An arginine on one strand of the target, a bacterial 4Fe-4S ferredoxin-type domain-containing protein, brings a positive charge to a largely nonpolar site. A 64-residue minibinder is modelled against this surface. Every structure and outcome here is computed, and no binding has been tested in an experiment.

Target sequence: MSNYAIITDLNRCTGCLACTVACKAINGVDVGNFWIKTLRVGPHPIEGGSGTYPDVEMYFLPVQCQHCENPECVKVCPTEASHVAADGTIQIDKDKCIGCQFCAMACPYGVRYLNEEERVVEKCTLCEQRISQGELPQCVAQCGARARFFGDLDQGVANFEAPAHPDSPGCQYDEMTKTRVKLKDYVEAFTENDIHHLTNKGNDPKIMYLLREGRKWRE

Starting design: VKVILIEKAKEVFGEKSKEYKKFVKYLLNEEYEELFNFLTDYFFTNGKDEEAIDLLEDFVEVFF

Backbone model:
């Protein structure tokens, strides 16, 4: 049994949107729909600063399905199309989905939408077709800043992996993704206080965000 | 939409730059993947100010 998640080092994320575009390419996501959207947080005044540029701070925040530990989207699904998979990810069985969108309304993060053509709800799958084969999610594999790491929470966040030498967005060479670096070996020391989640409304979001060096988390 | 993006690209690159001309060429030729790769390579090297972030986000939201 696995419990898969992603951590993103927001100190390194440049907001280049490569994760969004790569996700759309590998998963066939229609134009105008997104499984990852990157938000801007800030700019806001640095404590003790002038409150104007350059004394402000901002960071980019890639938001996707959080693959929650206590998912509201699963609880409200009338057909059980929305379910918890054995690897700890939240999945949608398209054969059972009736397109009611109760799950989209229940999600606190707005990461689900109705695919109008197929008439089923879609979201980030954590690239189930890739991770089931021992590969990295595409958004992890194609992050040029090497900000995104994937792994099994049961084996510890420090052991999450990214490509050792990620290419530019859209690179298809598996050779680059076979050599990996662990979070503990790539990112300088961090503590549990540096790890953040989106606002927990009892749903226990599982995707993590690393914001280091005393930088202020949203809220 | 394309007109709005072209105006934003003038702000980011400057109307006389080769980068602006390349942006417009890719956009009008509907070479959206090529344009995305150009923008990400350029911004990876040169960084992004707020106008550049806006341009990239608007482009991706419209065409991807």
């Amino acid at each position: 049994m696995s419990n898969y998640a992603i951590i993103t080092d927001l100190n390194r994320c440049t907001g280049c949107l490569a994760c969004t575009v790569a996700c759309k390419a590998i998963n066939g996501v229609d134009v105008g729909n997104f499984w990852i959207k990157t938000l801007r947080v800030g700019p806001h005044p640095i404590e003790g600063g002038s409150g104007t540029y350059p004394d402000v701070e901002m960071y980019f925040l890639p938001v996707q399905c959080q693959h929650c530990e206590n998912p509201e989207c699963v609880k409200v699904c009338p057909t059980e199309a929305s379910h918890v998979a054995a690897d700890g990810t939240i999945q949608i069985d398209k054969d059972k989905c009736i397109g009611c969108q109760f799950c989209a309304m229940a999600c606190p993060y707005g990461v689900r939408y109705l695919n109008e053509e197929e008439r089923v709800v879609e979201k980030c799958t954590l690239c189930e077709q890739r991770i089931s084969q021992g590969e990295l999610p595409q958004c992890v594999a194609q992050c040029g800043a090497r900000a995104r790491f994937f792994g099994d929470l049961d084996q510890g966040v420090a052991n999450f992996e990214a490509p050792a030498h990620p290419d530019s967005p859209g690179c298809q060479y598996d050779e680059m993704t076979k050599t990996r670096v662990k979070l503990k070996d790539y990112v300088e020391a961090f503590t549990e206080n540096d790890i953040h989640h989106l606002t927990n409304k009892g749903n226990d979001p599982k995707i993590m965000y690393l914001l280091r060096e005393g930088r202020k988390w949203r809220e | 939409v394309k007109v709005i993006l072209i105006e934003k690209a003038k702000e980011v690159f400057g109307e006389k730059s080769k980068e602006y001309k390349k942006f417009v060429k890719y956009l009008l030729n509907e070479e959206y993947e090529e344009l995305f790769n150009f923008l990400t390579d350029y911004f990876f090297t040169n960084g992004k100010d707020e106008e550049a972030i806006d341009l990239l986000e608007d482009f991706v939201e419209v065409f991807f």

At the start, the binder's Phe36, Leu56 and Val60 together cover the target's Cys16, Leu17, Ala18 and Val21. Its Asp54 and Glu57 pair with the target's arginine, Arg40, and its last residue, Phe64, lies against the target's Val21 and Lys24.

## Variant 1

The binder receives aspartate in place of Glu31 and valine in place of Phe64. Glu31 makes no lasting contact, whereas Phe64, besides its side-chain packing, hydrogen-bonds through its backbone to the target's Lys24 and Gly32. The pair is expected to hurt and is not kept. No reliable pose emerges; valine may be too small to replace the ring, though the changes cannot be separated.

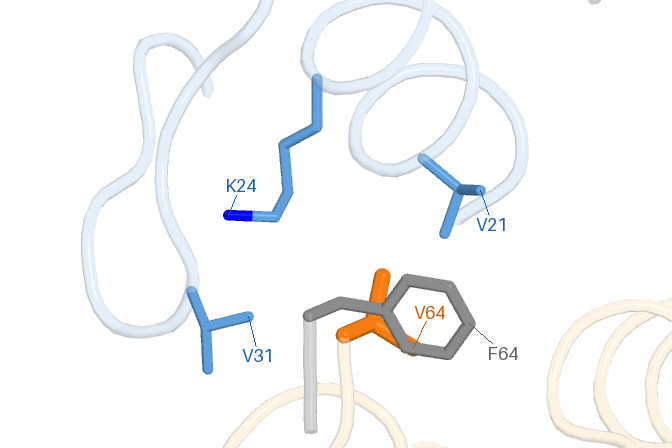
Valine (orange) in place of Phe64 (gray), with the target's Val21, Lys24 and Val31 (blue). Here and below, any dashes link polar atoms that lie close in one sampled model; only those that persist from model to model count as bonds in the text.

## Variant 2

This variant has valine in place of Ile53, glutamine in place of Asp54 and methionine in place of Phe64. Ile53 rests on the target's Arg40 and Phe60, Asp54 forms a salt bridge with Arg40, and Phe64 covers Val21 and Lys24. The set is predicted to destabilize the complex, so the starting design stays. The binder's placement becomes uncertain, perhaps because packing is reduced at both ends of its fourth helix.

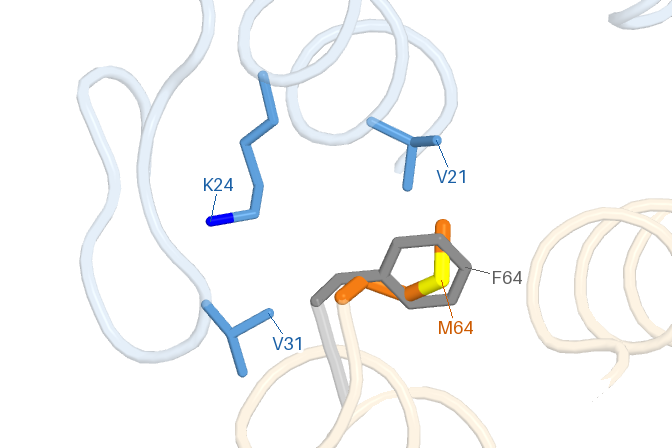
Methionine in place of Phe64, near the target's Val21, Lys24 and Val31.

## Variant 3

The changes are leucine in place of Phe44, which grazes the target's Gly144, and glutamine in place of Leu56, which sits against its Cys16 and Leu17. Predicted to be harmful, they are dropped. The model cannot settle on a pose, and a polar amide facing those nonpolar side chains is a plausible cause.

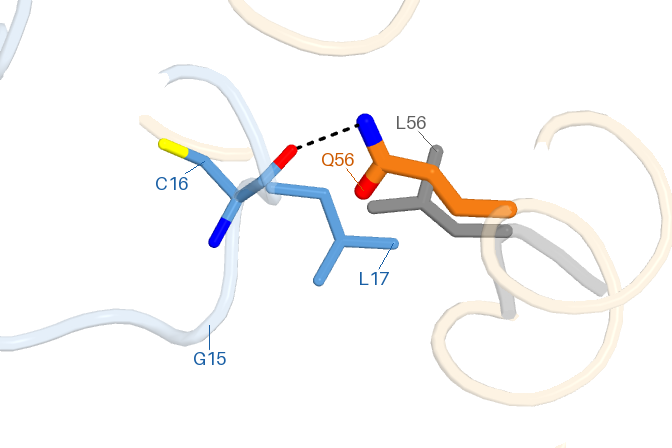
Glutamine in place of Leu56, beside the target's Gly15, Cys16 and Leu17.

## Variant 4

Here the binder carries methionine in place of Glu33, asparagine in place of Asp54 and isoleucine in place of Leu56. Glu33 has no stable partner, Asp54 pairs with the target's Arg40, and Leu56 touches its Cys16 and Leu17. The combination is expected to help and becomes the best design so far.

Met33 now reaches the target's Val21, Asn54 hydrogen-bonds to Arg40, and Ile56 stays on Leu17. Extra nonpolar cover for Val21 may contribute, but no single change can be credited.

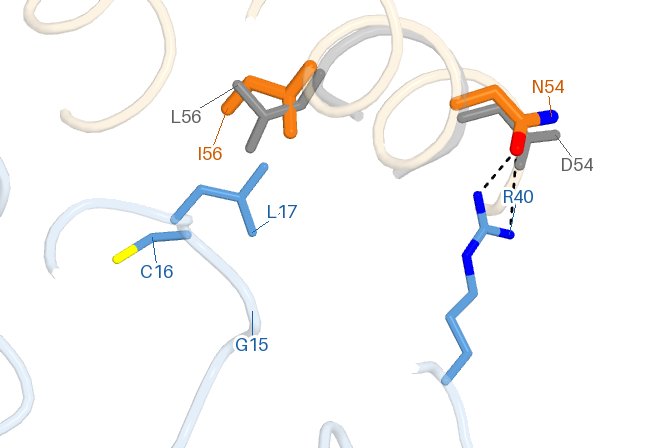
Isoleucine in place of Leu56 and asparagine in place of Asp54, with the target's Gly15, Cys16, Leu17 and Arg40.

## Variant 5

The binder's tail takes leucine in place of Phe63 and tryptophan in place of Phe64. The former brushes the target's Val31, and the latter lies on its Val21 and Lys24. A large destabilization of the complex is predicted, and neither change is retained. There is no dependable pose to inspect, but the larger indole ring may fit poorly where a phenyl ring sat.

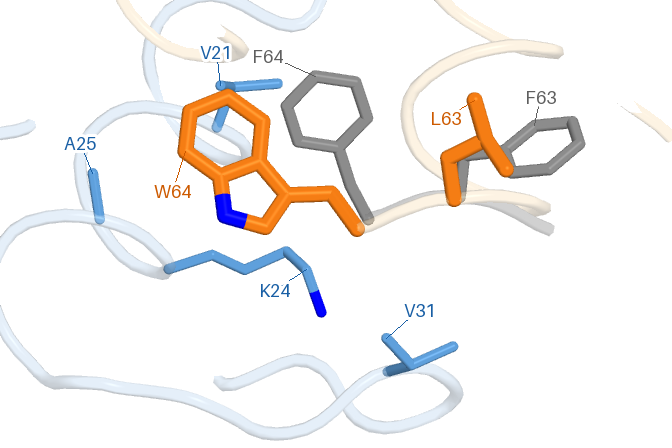
Tryptophan in place of Phe64 and leucine in place of Phe63, with the target's Val21, Lys24, Ala25 and Val31.

## Variant 6

The only change is methionine in place of Ile56, which contacts the target's Leu17. It is predicted to stabilize the complex, giving a new best design so far.

Met56 touches the target's Cys16 and Leu17 only lightly, while the binder's Lys48 gains a hydrogen bond to the backbone of the target's Gly15. The local packing does not explain the gain; a flexible, unbranched side chain may let neighbouring residues settle better.

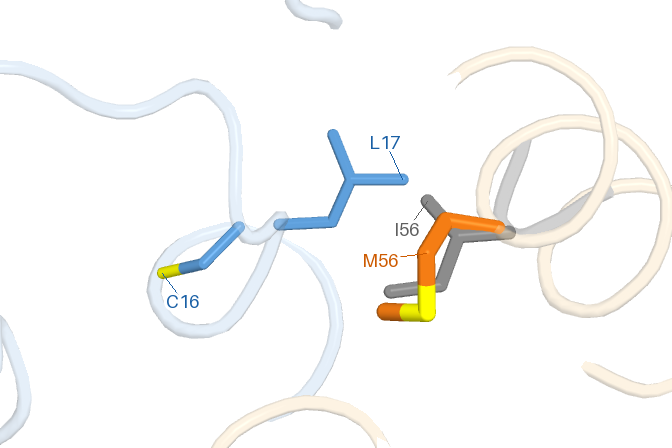
Methionine in place of Ile56, next to the target's Cys16 and Leu17.

## Variant 7

This variant combines methionine in place of Phe44, serine in place of Val60 and tryptophan in place of Phe64. Phe44 skims the target's Gly144 and Ala145, Val60 covers its Leu17 and Val21, and Phe64 meets Val21 and Lys24. The set is expected to hurt badly and is discarded. No trustworthy pose is found. Serine puts a hydroxyl against a nonpolar patch, although the tryptophan, shared with variant 5, could also be responsible.

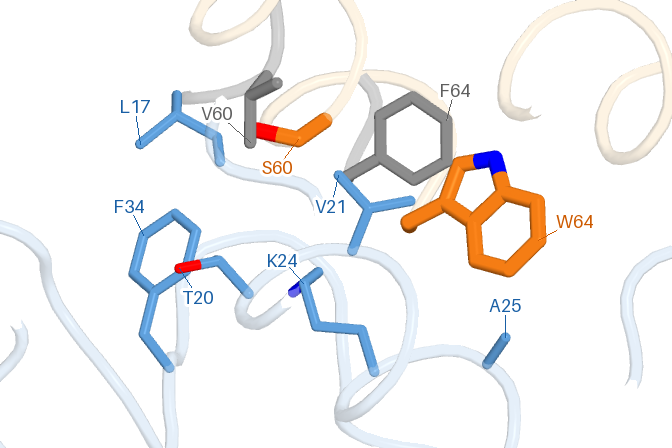
Tryptophan in place of Phe64 and serine in place of Val60, with the target's Leu17, Val21, Lys24 and Phe34.

## Variant 8

The binder has asparagine in place of Glu57, the residue that forms its remaining salt bridge with the target's Arg40. On its own, this is predicted to be very harmful, and the glutamate stays. The pose becomes unreliable, probably because a shorter, neutral side chain cannot supply the charge pairing.

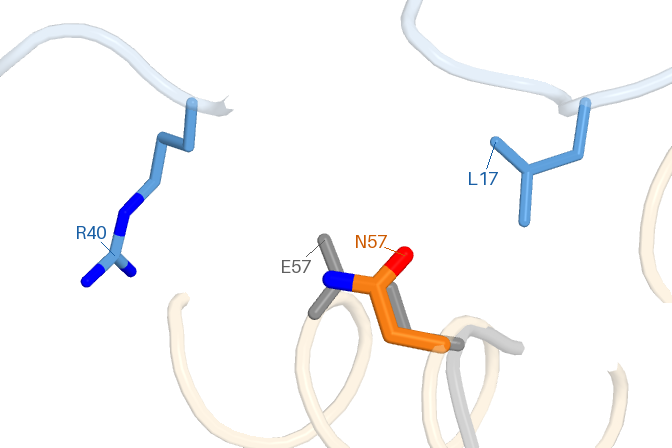
Asparagine in place of Glu57, with the target's Leu17 and Arg40.

## Variant 9

The changes are tyrosine in place of Lys48, leucine in place of Val60 and leucine in place of Phe63. Lys48 hydrogen-bonds to the target's backbone at Thr14 and Gly15, Val60 sits on Leu17 and Val21, and Phe63 just reaches Val31. Together they are predicted to destabilize the complex severely and are set aside. With no credible pose, the cause is open: the lysine's amino group is gone, and leucine may crowd the space that valine filled.

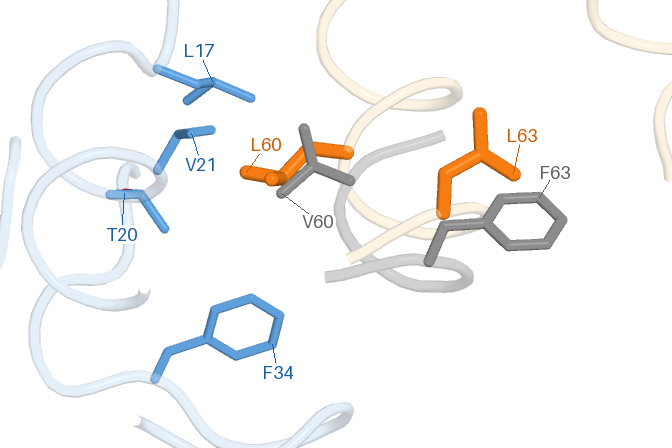
Leucine in place of both Val60 and Phe63, with the target's Leu17, Thr20, Val21 and Phe34.

## Variant 10

The binder takes leucine in place of Ile53, lysine in place of Glu57 and leucine in place of Phe64. Ile53 contacts the target's Arg40 and Phe60, Glu57 pairs with Arg40, and Phe64 spans Val21 and Lys24. The variant is expected to hurt, leaving variant 6 as the best design so far.

Leu53 grazes the target's Phe60 and the loop from Thr14 to Cys16, and Lys57 lies on Leu17 with no salt bridge. Leu64 keeps the backbone hydrogen bonds and the Val21 contact, but not the packing on Lys24. The binder's Lys48 and Asn54 lose their hydrogen bonds, while its Thr40 picks up the target's Cys171 and its Phe43 picks up Thr14 and Cys16. Reversing the charge beside Arg40 is a likely liability.

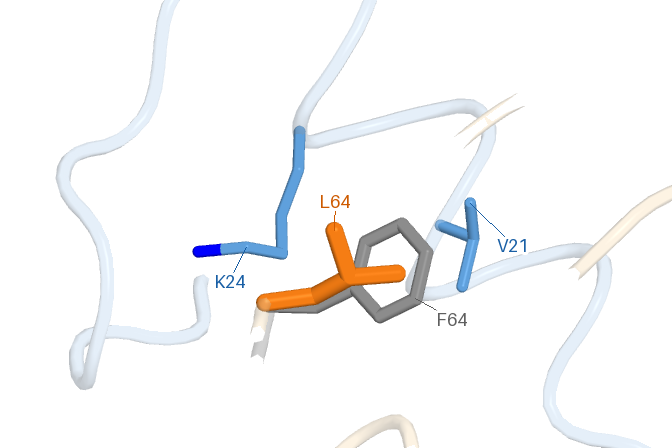
Leucine in place of Phe64, against the target's Val21 and Lys24.

## Variant 11

This variant has tyrosine in place of Phe36, which nestles against the target's Leu17, Ala18 and Val21, and valine in place of Asn54, which hydrogen-bonds to its Arg40. The prediction is that the pair is strongly harmful, so it is not adopted. The model gives no firm placement. Either change could be at fault, since one adds a hydroxyl to a nonpolar contact and the other removes a partner for the arginine.

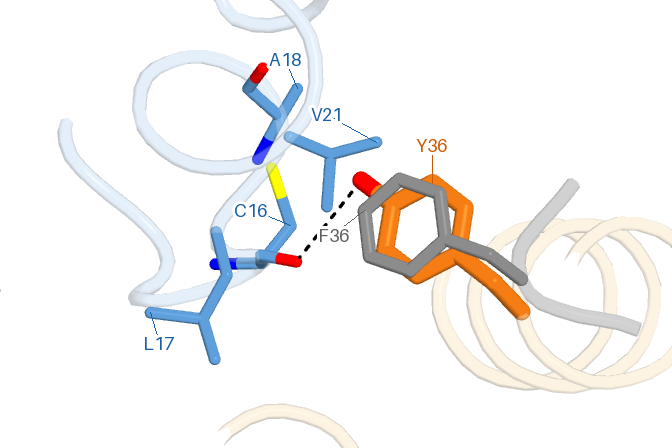
Tyrosine in place of Phe36, with the target's Cys16, Leu17, Ala18 and Val21.

## Variant 12

A single change puts leucine in place of Glu57, the binder's salt-bridge partner for the target's Arg40. It is expected to hurt greatly and is rejected. Again the pose is unresolved. Amide, cationic and nonpolar replacements have all fared worse here, which suggests that the carboxylate itself matters.

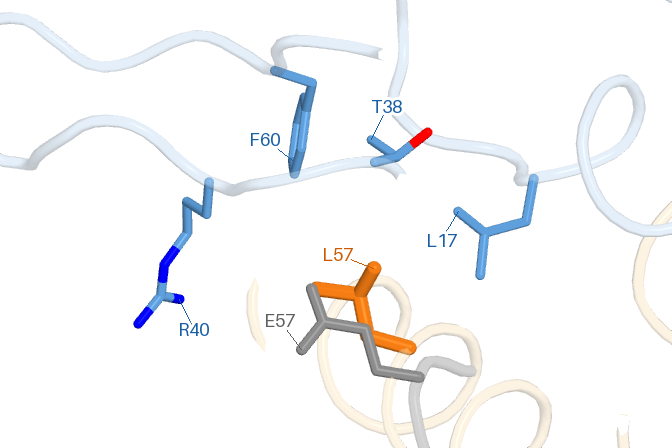
Leucine in place of Glu57, with the target's Leu17, Thr38, Arg40 and Phe60.

## Variant 13

The binder carries isoleucine in place of Met33, tyrosine in place of Glu50 and aspartate in place of Phe63. Met33 rests on the target's Val21, while Glu50 and Phe63 make only glancing contact with its Arg40 and Val31, respectively. The complex is predicted to be greatly destabilized, and none of these is kept. No convincing pose results; isoleucine may lack methionine's reach, and aspartate brings a charge near a nonpolar residue.

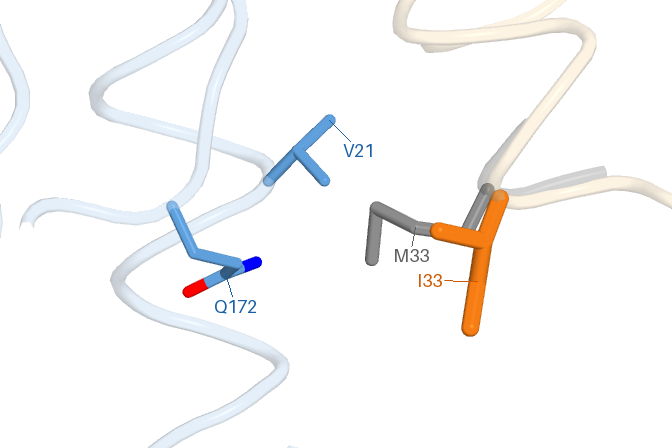
Isoleucine in place of Met33, with the variant laid onto the earlier design's pose, near the target's Val21 and Gln172.

## Variant 14

The changes are leucine in place of Ile53, which contacts the target's Arg40 and Phe60, and glutamate in place of Asp58, which has no consistent contact. They are predicted to be helpful, and this becomes the best design so far.

Leu53 lies on the target's Phe60, and Glu58 remains off the interface. The binder's Phe43 now meets the target's Thr14 and Cys16, its Lys48 trades hydrogen bonds for packing on Thr14, and its Glu61 leaves the target's Phe34. Leucine may permit a closer fit along the loop, or glutamate, which favors helices more than aspartate does, may steady the binder. Leu53 also appears in variant 10, suggesting that the loss there came from the other changes.

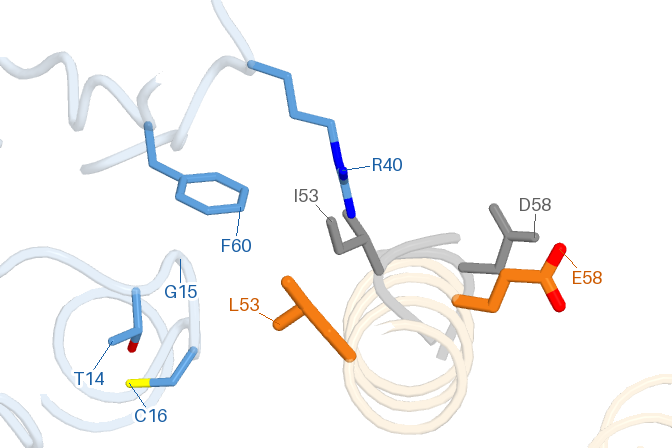
Leucine in place of Ile53 and glutamate in place of Asp58, with the target's Thr14, Cys16, Arg40 and Phe60.

## Variant 15

This variant has tyrosine in place of Phe44, now against the target's Cys16 and Gly144, and phenylalanine in place of Leu53, which touches its Phe60. The pair is predicted to be highly harmful and is not carried forward.

Tyr44 shifts to the target's Thr14, and Phe53 spreads over Leu17, Thr38, Arg40 and Phe60. The binder's Glu50 and Glu61 gain contact with the target's Arg40 and Phe34, but its Met33 loses Val21 and its Phe43 loses Thr14 and Cys16. The bulkier side chains seem to gain local contacts by displacing the binder's third helix.

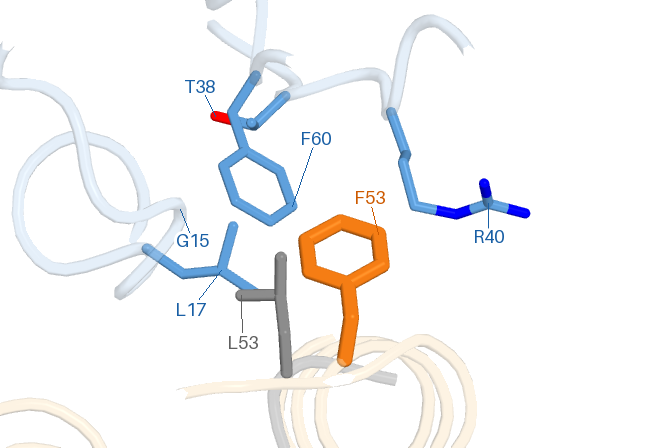
Phenylalanine in place of Leu53, with the old binder laid onto the new pose, among the target's Leu17, Thr38, Arg40 and Phe60.

## The final design and what the site favors

Variant 14 is the best overall, with a confidently modelled interface and much better predicted binding than the starting design. It differs from the start at Met33, Leu53, Asn54, Met56 and Glu58.

Final design: VKVILIEKAKEVFGEKSKEYKKFVKYLLNEEYMELFNFLTDYFFTNGKDEEALNLMEEFVEVFF

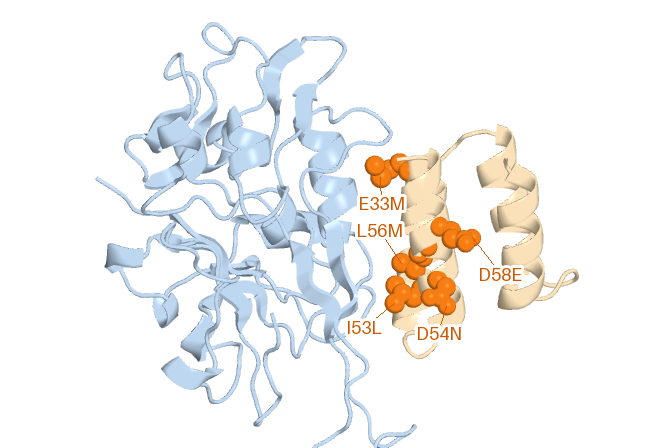
The whole final complex, with the target pale blue, the binder pale orange and the side chains that differ from the start as orange spheres.

The predictions favor nonpolar cover for the target's Leu17, Ala18 and Val21, supplied by the binder's Met33, Phe36 and Val60. Along the target's loop at Thr14 and Cys16, they favor the binder's Phe43, Phe44, Lys48 and Met56, with methionine preferred to isoleucine in a direct comparison. The target's Arg40 is best served by glutamate at binder position 57, the most clearly supported preference, with a neutral hydrogen-bonding partner sufficient at 54. A medium-sized aliphatic residue at binder position 53 suits the target's Phe60, and phenylalanine at 64 suits its Val21 and Lys24.

Above all, the predictions argue against removing the carboxylate of the binder's Glu57. Less certainly, because these changes were tried only in combination, they disfavor polar groups at binder positions 36, 44, 56 and 60, extra bulk at 53 or 60, and replacing Phe63 or Phe64.